The target was the Ben and cat operon transcriptional regulator from Gammaproteobacteria, possibly just one domain of it.

Target sequence: MDIRTLRYFVEVVRQQSFTRAAEKLFVTQPTISKMLKNLEDELNCTLLIRDGRRLLLTDTGRVVFRARAGDFGRIPPAGIRA

Starting antibody Fv, numbered sequentially along each chain: VH: QVQLQESGPGLVKPSETLSLTCTVSGFSVSSYDYSWIRQPPGKGLEWIGYISQDGTTEFHSPLKSRVTISVDTSKNQFSLKLSSVTAADTAVYYCAKDRLQLPPGVYGPGEYDYWGQGTLVTVSS VL: DIQMTQSPSSLSASVGDRVTITCRASENVGDNVAWYQQKQGKAPKLLLYAADDLEDGVPSRFSGSGSGTDYTLTISSLQPEDFATYFCQHSDFFTSTFGQGTKLEIK

Co-folded model of the target and the binder:
Amino acid sequence: MDIRTLRYFVEVVRQQSFTRAAEKLFVTQPTISKMLKNLEDELNCTLLIRDGRRLLLTDTGRVVFRARAGDFGRIPPAGIRA
Amino acid sequence: QVQLQESGPGLVKPSETLSLTCTVSGFSVSSYDYSWIRQPPGKGLEWIGYISQDGTTEFHSPLKSRVTISVDTSKNQFSLKLSSVTAADTAVYYCAKDRLQLPPGVYGPGEYDYWGQGTLVTVSS
Amino acid sequence: DIQMTQSPSSLSASVGDRVTITCRASENVGDNVAWYQQKQGKAPKLLLYAADDLEDGVPSRFSGSGSGTDYTLTISSLQPEDFATYFCQHSDFFTSTFGQGTKLEIK
């Protein structure tokens, strides 16, 4: 399991947005989407569901987030980090 | 036709447990997620907690140690218990339905399209 | 927890006025912002969700906008039935928070 895929997932949950998480992590939105899909494929489960504009977190997604979120610090707003 | 209706005692003594029931009409209580939301007189709305279709709950952190939310599918109802009440718990209590019908295994509070009329609960000796 | 701060806390306006109510979040909340109208003695009524999506049956004079931490509700031409208290709401995956409300009164 790639630690970057976990970091990306944690940030998507914190931002509630693929686009905003991508901005915070200085990657493209397609990159973060692909990494999340790879994580879900590796775990053989669904962590997030997109329902129109509402992003939803599955019960497995909650377990993963609660277990791993402490491994990654919060990222300041985009454009502030040097 | 979708309807939610709160019921329970309007007066509760300090240190006792506030207990309310929301009766759901027009659909199965198992079809949606719900929240309890309260409003102290003359003040704003405070989210208390939610219950999902499978019984998963989350609560407003300051209330978490005193709150229980449960569902009774046989009566098409869900309920709120708030223990150790004080005058600060005096409020109109609302039950409310999430606007989305979420798939199994998905949780979280959302937006509420149907609300009960509300019931005033006064905490007084 | 995220805090939602509305401004103004109250406002007086005349029928036909354009009214704007602001909701500021303590953190970036995405588009997960809803707006409710509450008439005295009644339950809240959902107006908008996802920052700018209009709930079915809500008049088109209501609109929403904003991003990041700043969100607005606009009433383009105020009607007599629009005098009420308005609340913004944010929900994350775990909890929900309402703004403190904005009371809209007749001038």
């Amino acid at each position: 399991m790639d630690i970057r895929t976990l970091r990306y997932f944690v940030e998507v949950v914190r931002q509630q947005s693929f686009t905003r998480a991508a901005e915070k992590l200085f990657v493209t939105q397609p990159t973060i989407s692909k990494m999340l899909k790879n994580l879900e494929d590796e775990l053989n489960c669904t962590l997030l569901i997109r329902d129109g504009r509402r992003l939803l977190l599955t019960d497995t997604g909650r377990v993963v987030f609660r277990a791993r979120a402490g491994d990654f610090g919060r990222i300041p707003p985009a454009g502030i980090r040097a | 036709q979708v309807q939610l209706q709160e019921s329970g005692p309007g007066l509760v003594k300090p240190s006792e447990t506030l207990s309310l029931t929301c009766t759901v009409s027009g659909f199965s209580v198992s079809s949606y997620d719900y929240s309890w939301i309260r409003q102290p007189p003359g003040k704003g709305l405070e989210w208390i907690g939610y219950i999902s279709q499978d019984g998963t709950t989350e609560f407003h952190s300051p209330l978490k140690s005193r709150v229980t939310i449960s569902v009774d599918t046989s009566k098409n109802q869900f309920s709120l218990k708030l223990s150790s009440v004080t005058a600060a718990d005096t409020a109109v209590y609302y039950c409310a339905k999430d606007r989305l019908q979420l798939p199994p295994g998905v949780y979280g509070p959302g937006e509420y399209d149907y609300w009960g009329q509300g019931t005033l609960v006064t905490v007084s000796s | 927890d995220i805090q939602m701060t509305q401004s103004p806390s109250s406002l007086s306006a005349s029928v036909g006025d354009r009214v704007t109510i602001t909701c500021r979040a303590s953190e970036n909340v995405g588009d997960n912002v809803a707006w409710y109208q509450q008439k005295q003695g009644k339950a809240p009524k959902l107006l908008l969700y996802a920052a700018d999506d209009l709930e079915d049956g809500v008049p088109s004079r209501f609109s929403g906008s904003g991003s990041g931490t700043d969100y607005t509700l606009t009433i383009s031409s105020l009607q007599p039935e629009d005098f009420a208290t308005y609340f913004c709401q944010h929900s994350d995956f775990f909890t929900s928070t309402f703004g403190q409300g904005t009371k809209l009164e007749i001038k």

Every structure and every verdict here came from prediction, with no affinity actually measured.

We began with light F94->Q, and this variant was predicted to be a worse binder than the baseline, our starting antibody. In CDR-L3, F94 had rested against target R62 and R66. An aromatic ring offers arginines a broad, flat surface, and a flexible, polar glutamine is probably a poor substitute. The variant could not be placed reliably on the target, so we could not see which contacts gave way.

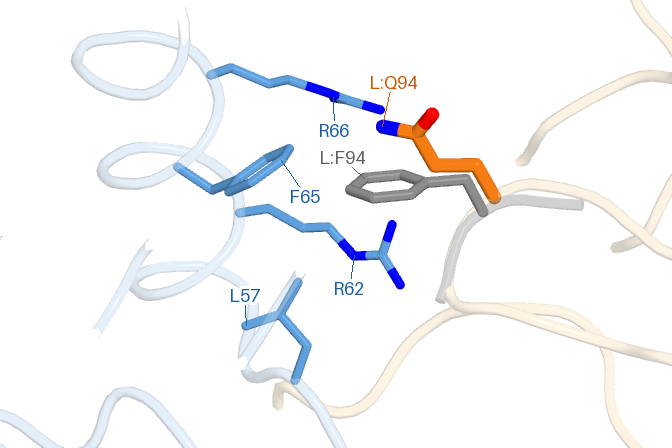
Light F94->Q is overlaid on the earlier pose near target L57, R62, F65 and R66, with the old side chain gray, the new one orange and target residues blue. Each close-up shows one of several predicted models, with close polar atoms joined by dashes; the text follows the consensus of the predictions, so the two can differ.

Introducing heavy Y107->T/light D92->Y lowered the predicted affinity. Heavy Y107, in CDR-H3, had lain against target D59 and R62, with its backbone hydrogen-bonded to R62, while light D92 only grazed target Q16. One mutation removed a ring and the other exchanged a small acid for a bulky aromatic. With no trustworthy pose, we could not assign the loss to either.

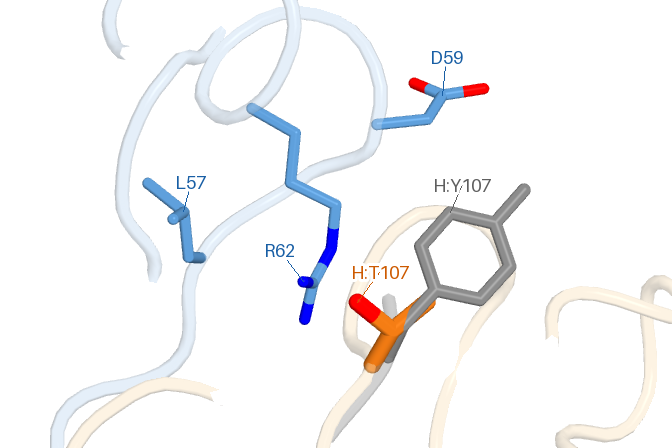
Heavy Y107->T is superimposed on the earlier pose beside target L57, D59 and R62.

In terms of predicted binding, heavy E58->M/light A50->E made the antibody inferior to the baseline. Heavy E58 had been at the fringe of target R66. Light A50, in CDR-L2, had nestled against target R53 and hydrogen-bonded to it through the backbone. A glutamate near an arginine sounds attractive, but light D52 and D53 already paired with R53, and there may have been little room for another acid. The pose was uncertain, and the loss of heavy E58's charge could equally have mattered.

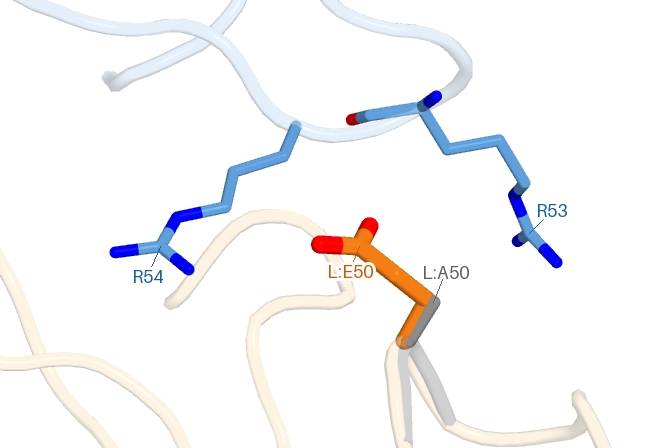
Light A50->E is laid over the earlier pose next to target R53 and R54.

When we introduced light N32->L, what we saw was looser predicted binding. This CDR-L1 asparagine had made a hydrogen bond to target Q16. Leucine is similar in size, but its side chain cannot hydrogen-bond, which suggested that polarity mattered here. Again the model gave no dependable pose, and the starting antibody remained the baseline.

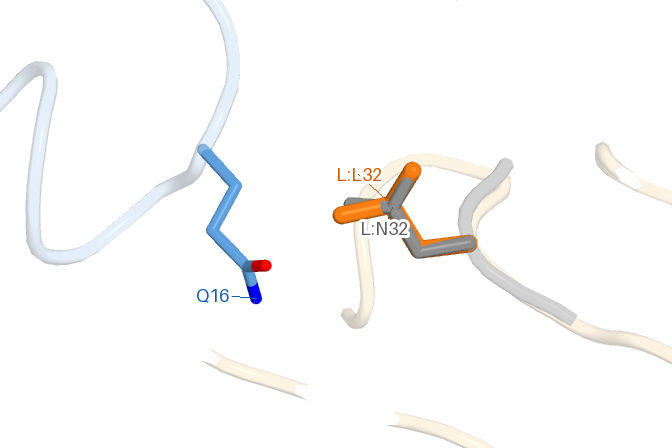
Light N32->L is shown on the earlier pose with target Q16.

Against this target, the heavy G110->S variant was predicted to be a better binder, and it became the baseline. The glycine, in CDR-H3, had only brushed target R54, and the serine made no lasting contact at all. Instead, the pose shifted. Heavy E58 gained a salt bridge to target R62, and heavy V106 settled against target I49. The backbone of heavy Y107 lost its bond to R62 and now paired with the backbone of target L57.

There was a possible cost, as heavy R99 came close to the likewise positive target R54. Serine allows fewer backbone shapes than glycine, so the benefit may have come indirectly, through the conformation of the loop.

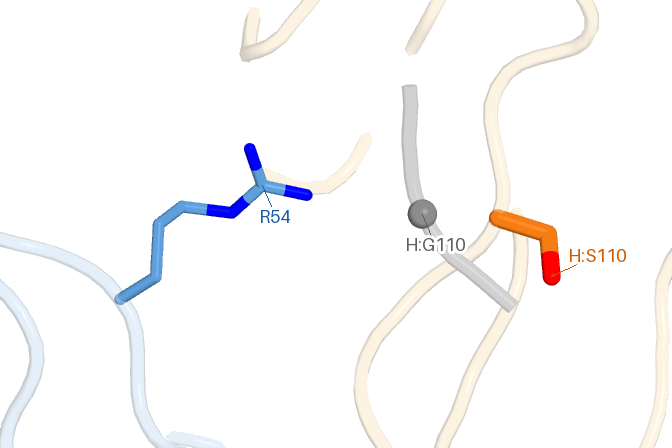
Heavy G110->S is shown with target R54.

Putting in heavy Y107->W left the predicted affinity about the same, so we kept the tyrosine. Tryptophan preserved the backbone pairing with target L57, the packing against L57 and R62, and a hydrogen bond to D59, though it stopped packing against T58 and D59. The larger ring apparently fitted without adding anything useful.

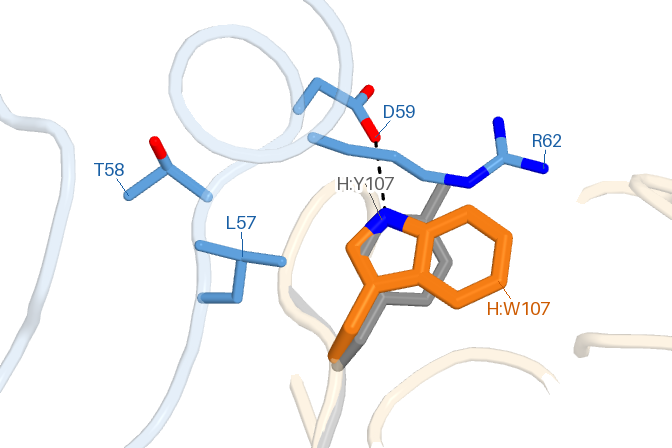
Heavy Y107->W is shown among target L57, T58, D59 and R62.

Light F93->M made the antibody a poorer predicted binder than the baseline. From CDR-L3, F93 reached a largely hydrophobic patch formed by target V13, Q16 and the strand residues L55, L56 and L57. Methionine kept most of that packing and added a backbone hydrogen bond to target R62, but it lost V13. A broad, rigid ring probably filled this patch better than a slender, flexible chain.

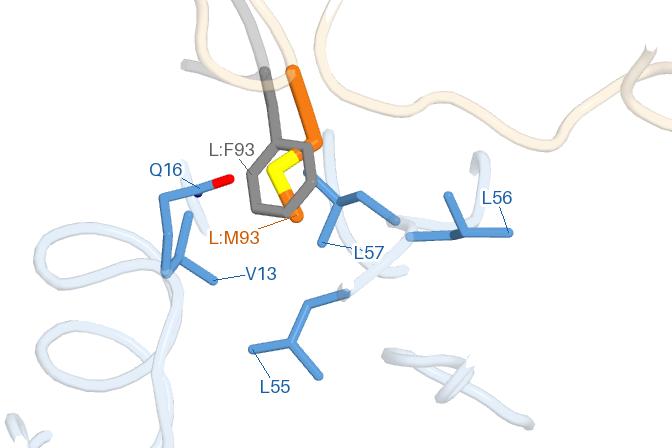
Light F93->M is shown against target V13, Q16, L55, L56 and L57.

With heavy T56->I/light D31->F, the model predicted tighter binding, and both mutations entered the baseline. Heavy T56, in CDR-H2, had scarcely reached target R62, whereas isoleucine packed against it. Light D31, in CDR-L1, had skimmed target R20 and R53, whereas phenylalanine lay against R53.

Notice that we gave up an acid near arginines and still came out ahead. Arginine has a hydrocarbon stem and a flat head, and nonpolar side chains can cover both. That could explain either mutation, but we could not divide the credit.

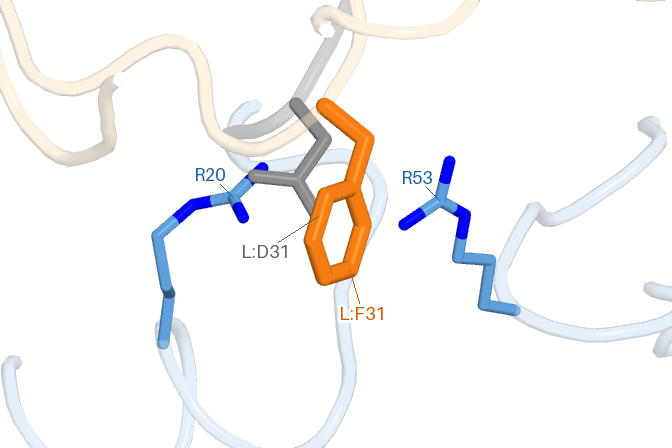
Light D31->F is shown near target R20 and R53.

The heavy E58->D/heavy L102->F variant was expected to bind the target less well than the baseline. Aspartate kept the salt bridges to target R62 and R66, but the shorter side chain no longer packed against R62. At position 102, phenylalanine sat on target L56 just as leucine had. Elsewhere, heavy P109 and light A50 both lost their packing against target R54. Preserving the charge pairs was not enough, perhaps because one or both mutations disturbed the surrounding fit.

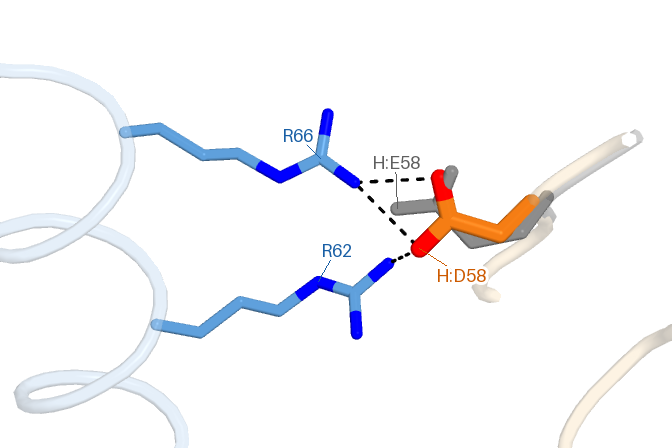
Heavy E58->D is shown with target R62 and R66.

Introducing light N32->P reduced the predicted affinity. In this baseline, the asparagine hydrogen-bonded to target R54, and proline held no stable contact. The effects spread to other light-chain residues: N28 came away from target R20, F31 from R53 and A50 from R54. F31 found target Q16 instead, and F93 gained a backbone bond to R62, but these did not compensate. Like leucine, proline lacks a polar side chain, and its constrained backbone may also have distorted CDR-L1.

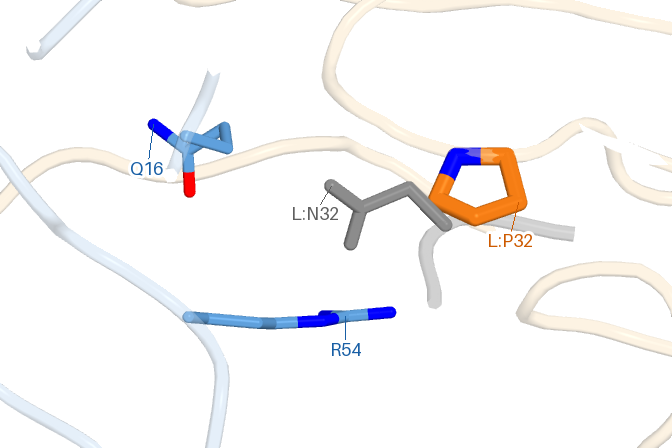
Light N32->P is shown near target Q16 and R54.

For binding the target, heavy Y107->I/light N32->H was predicted to be superior, and this design became the baseline. Isoleucine kept the backbone pairing with target L57 and packed against that leucine, giving up the tyrosine's contacts with T58, D59 and R62. Histidine traded the hydrogen bond to target R54 for packing against Q16.

Around them, heavy V106 moved from target I49 to L57 and T58, and light F31 gained contact with R54. Heavy Y50 lost a hydrogen bond to R62, and heavy E58 stopped packing against it. Isoleucine plausibly suited the hydrophobic strand, and histidine, unlike leucine or proline, kept position 32 polar. Neither mutation was tested alone.

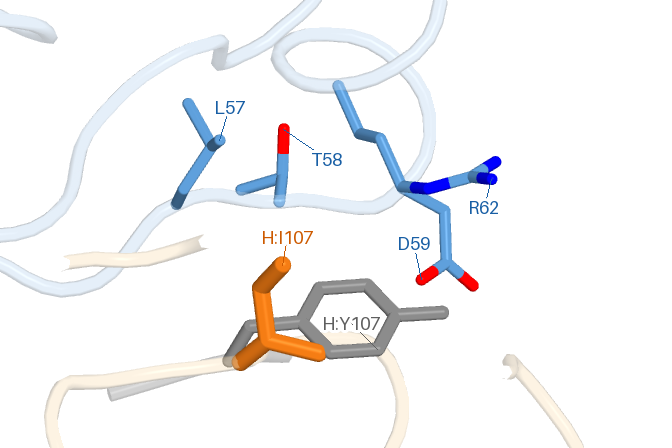
Heavy Y107->I is shown beside target L57, T58, D59 and R62.

When we brought in heavy L100->S, predicted binding tightened, and we carried the serine forward. This CDR-H3 leucine had packed against target R54, and serine hydrogen-bonded to it instead. So hydrophobic cover was not the answer for every arginine. At this spot, a small hydroxyl group seemed to be the better partner.

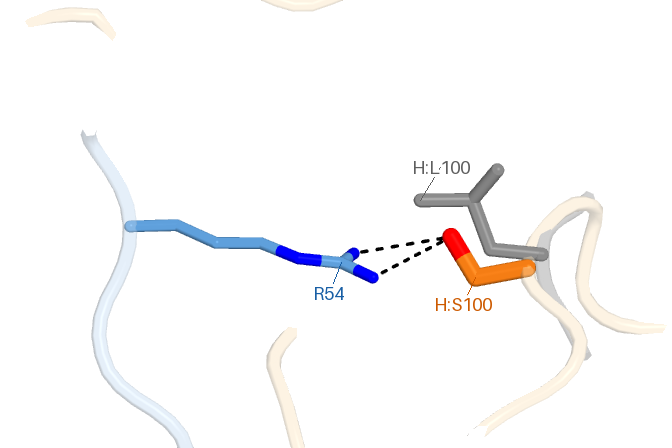
Heavy L100->S is shown with target R54.

The heavy I107->V variant was predicted to bind about as well as the baseline, and isoleucine stayed. Valine, one carbon smaller, lost the packing against target L57 but retained the backbone hydrogen bond. Taken with the tryptophan result, this suggested that the backbone pairing mattered more here than the exact side chain.

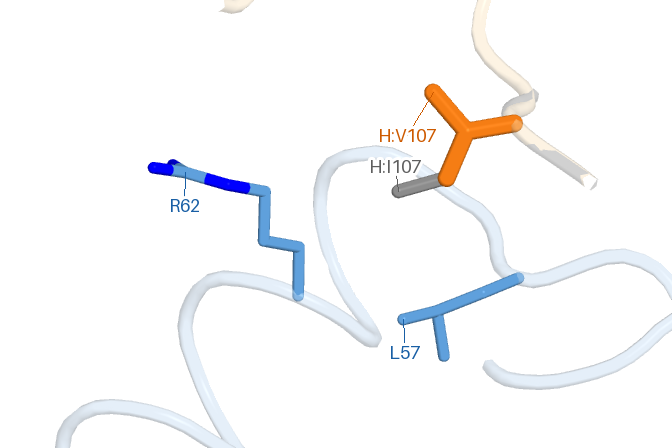
Heavy I107->V is shown near target L57 and R62.

Introducing light G30->A/light S91->P cut the predicted affinity sharply. Locally, little seemed to happen. Position 30 went from grazing target R20 to grazing S17, and proline kept the serine's backbone hydrogen bond to target Q16. Light H32 even gained a bond to the Q16 backbone and packing against R54. However, light F31 lost both R53 and R54, and heavy V106 lost L57. Both mutations restrict the backbone, so altered loop shapes were a plausible cause, though we could not tell which was responsible.

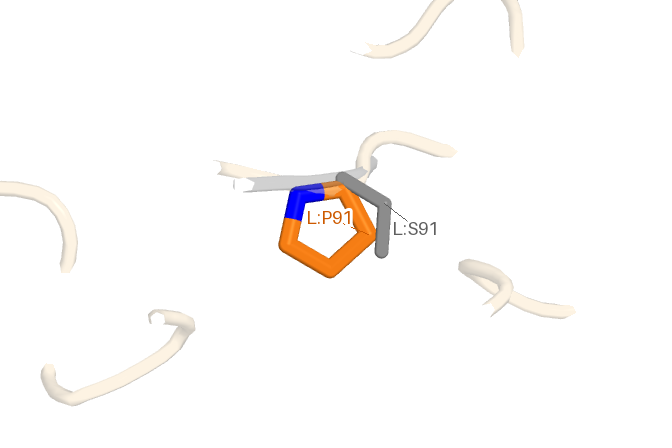
Light S91->P is shown with no target residue near enough to be drawn.

In predicted binding, light E27->L/light F93->I left the antibody far inferior to the baseline. E27 had formed a salt bridge with target R74, which leucine cannot do. F93 had covered target V13, Q16 and L55 through L57, and the branched isoleucine lacks its flat face. The result agreed with the methionine design, but no credible pose emerged, and the missing acid may have contributed too.

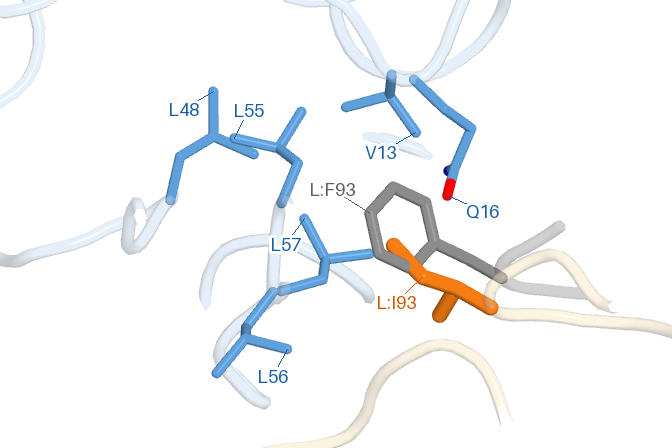
Light F93->I is shown with target V13, Q16, L48, L55, L56 and L57.

With light D92->E, what we saw was much looser predicted binding. Aspartate had packed against target Q16, while the longer glutamate made only glancing contact with Q16 and R74. Heavy V106 lost target L57, although light F94 gained packing against R62 and heavy D54 moved away from the like-charged target D59. These contacts did not fully explain so large a drop from one added methylene group.

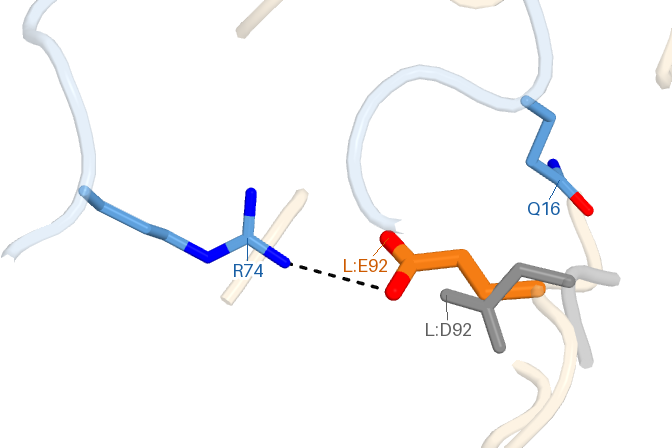
Light D92->E is shown near target Q16 and R74.

The best design overall therefore carried heavy T56->I/L100->S/Y107->I/G110->S and light D31->F/N32->H. It was predicted to bind far better than the starting antibody, with a confidently modelled interface.

Its sequence was: VH: QVQLQESGPGLVKPSETLSLTCTVSGFSVSSYDYSWIRQPPGKGLEWIGYISQDGITEFHSPLKSRVTISVDTSKNQFSLKLSSVTAADTAVYYCAKDRSQLPPGVIGPSEYDYWGQGTLVTVSS VL: DIQMTQSPSSLSASVGDRVTITCRASENVGFHVAWYQQKQGKAPKLLLYAADDLEDGVPSRFSGSGSGTDYTLTISSLQPEDFATYFCQHSDFFTSTFGQGTKLEIK

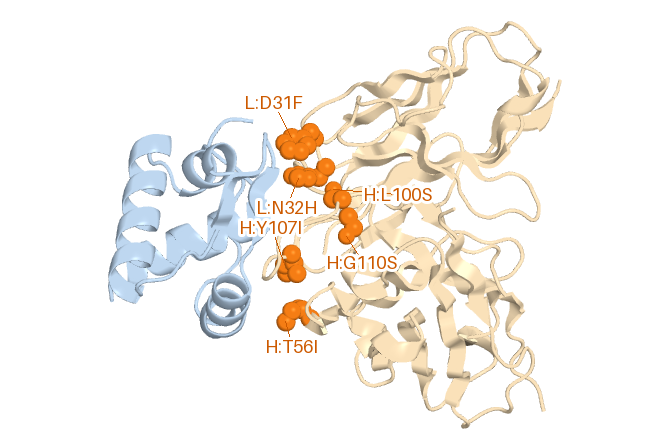
The whole final complex is shown with the target pale blue, the antibody pale orange and the side chains that differ from the start as orange spheres.

So what did this target want? The predictions favored hydrophobic cover for its L55 to L57 strand and the neighboring helices. Light F93 spanned the strand and V13, light F94 met V13, L57, F65 and R66, and heavy L102 and V106 lay along the strand. Heavy G105 and I107 paired backbone to backbone with target D59 and L57. Position 107 tolerated some changes in size, and serine was preferred to glycine at heavy 110.

Around that core, the target's arginines took different partners. Acids served at heavy E58 for R62 and R66, light D52 and D53 for R53, and light E27 for R74. Nonpolar packing came from heavy I56 on R62 and light F31 on R53 and R54, while heavy S100 gave R54 a hydroxyl. Near target Q16, the predictions favored a polar residue at light 32, histidine in the best design, and the short aspartate at light 92.

They argued against replacing the rings at light 93 and 94, putting leucine or proline at light 32, or lengthening the acid at light 92. With less certainty, because these mutations came in pairs, they also discouraged changing heavy E58, enlarging light A50 or heavy L102, and stiffening the backbone at light 30 or 91.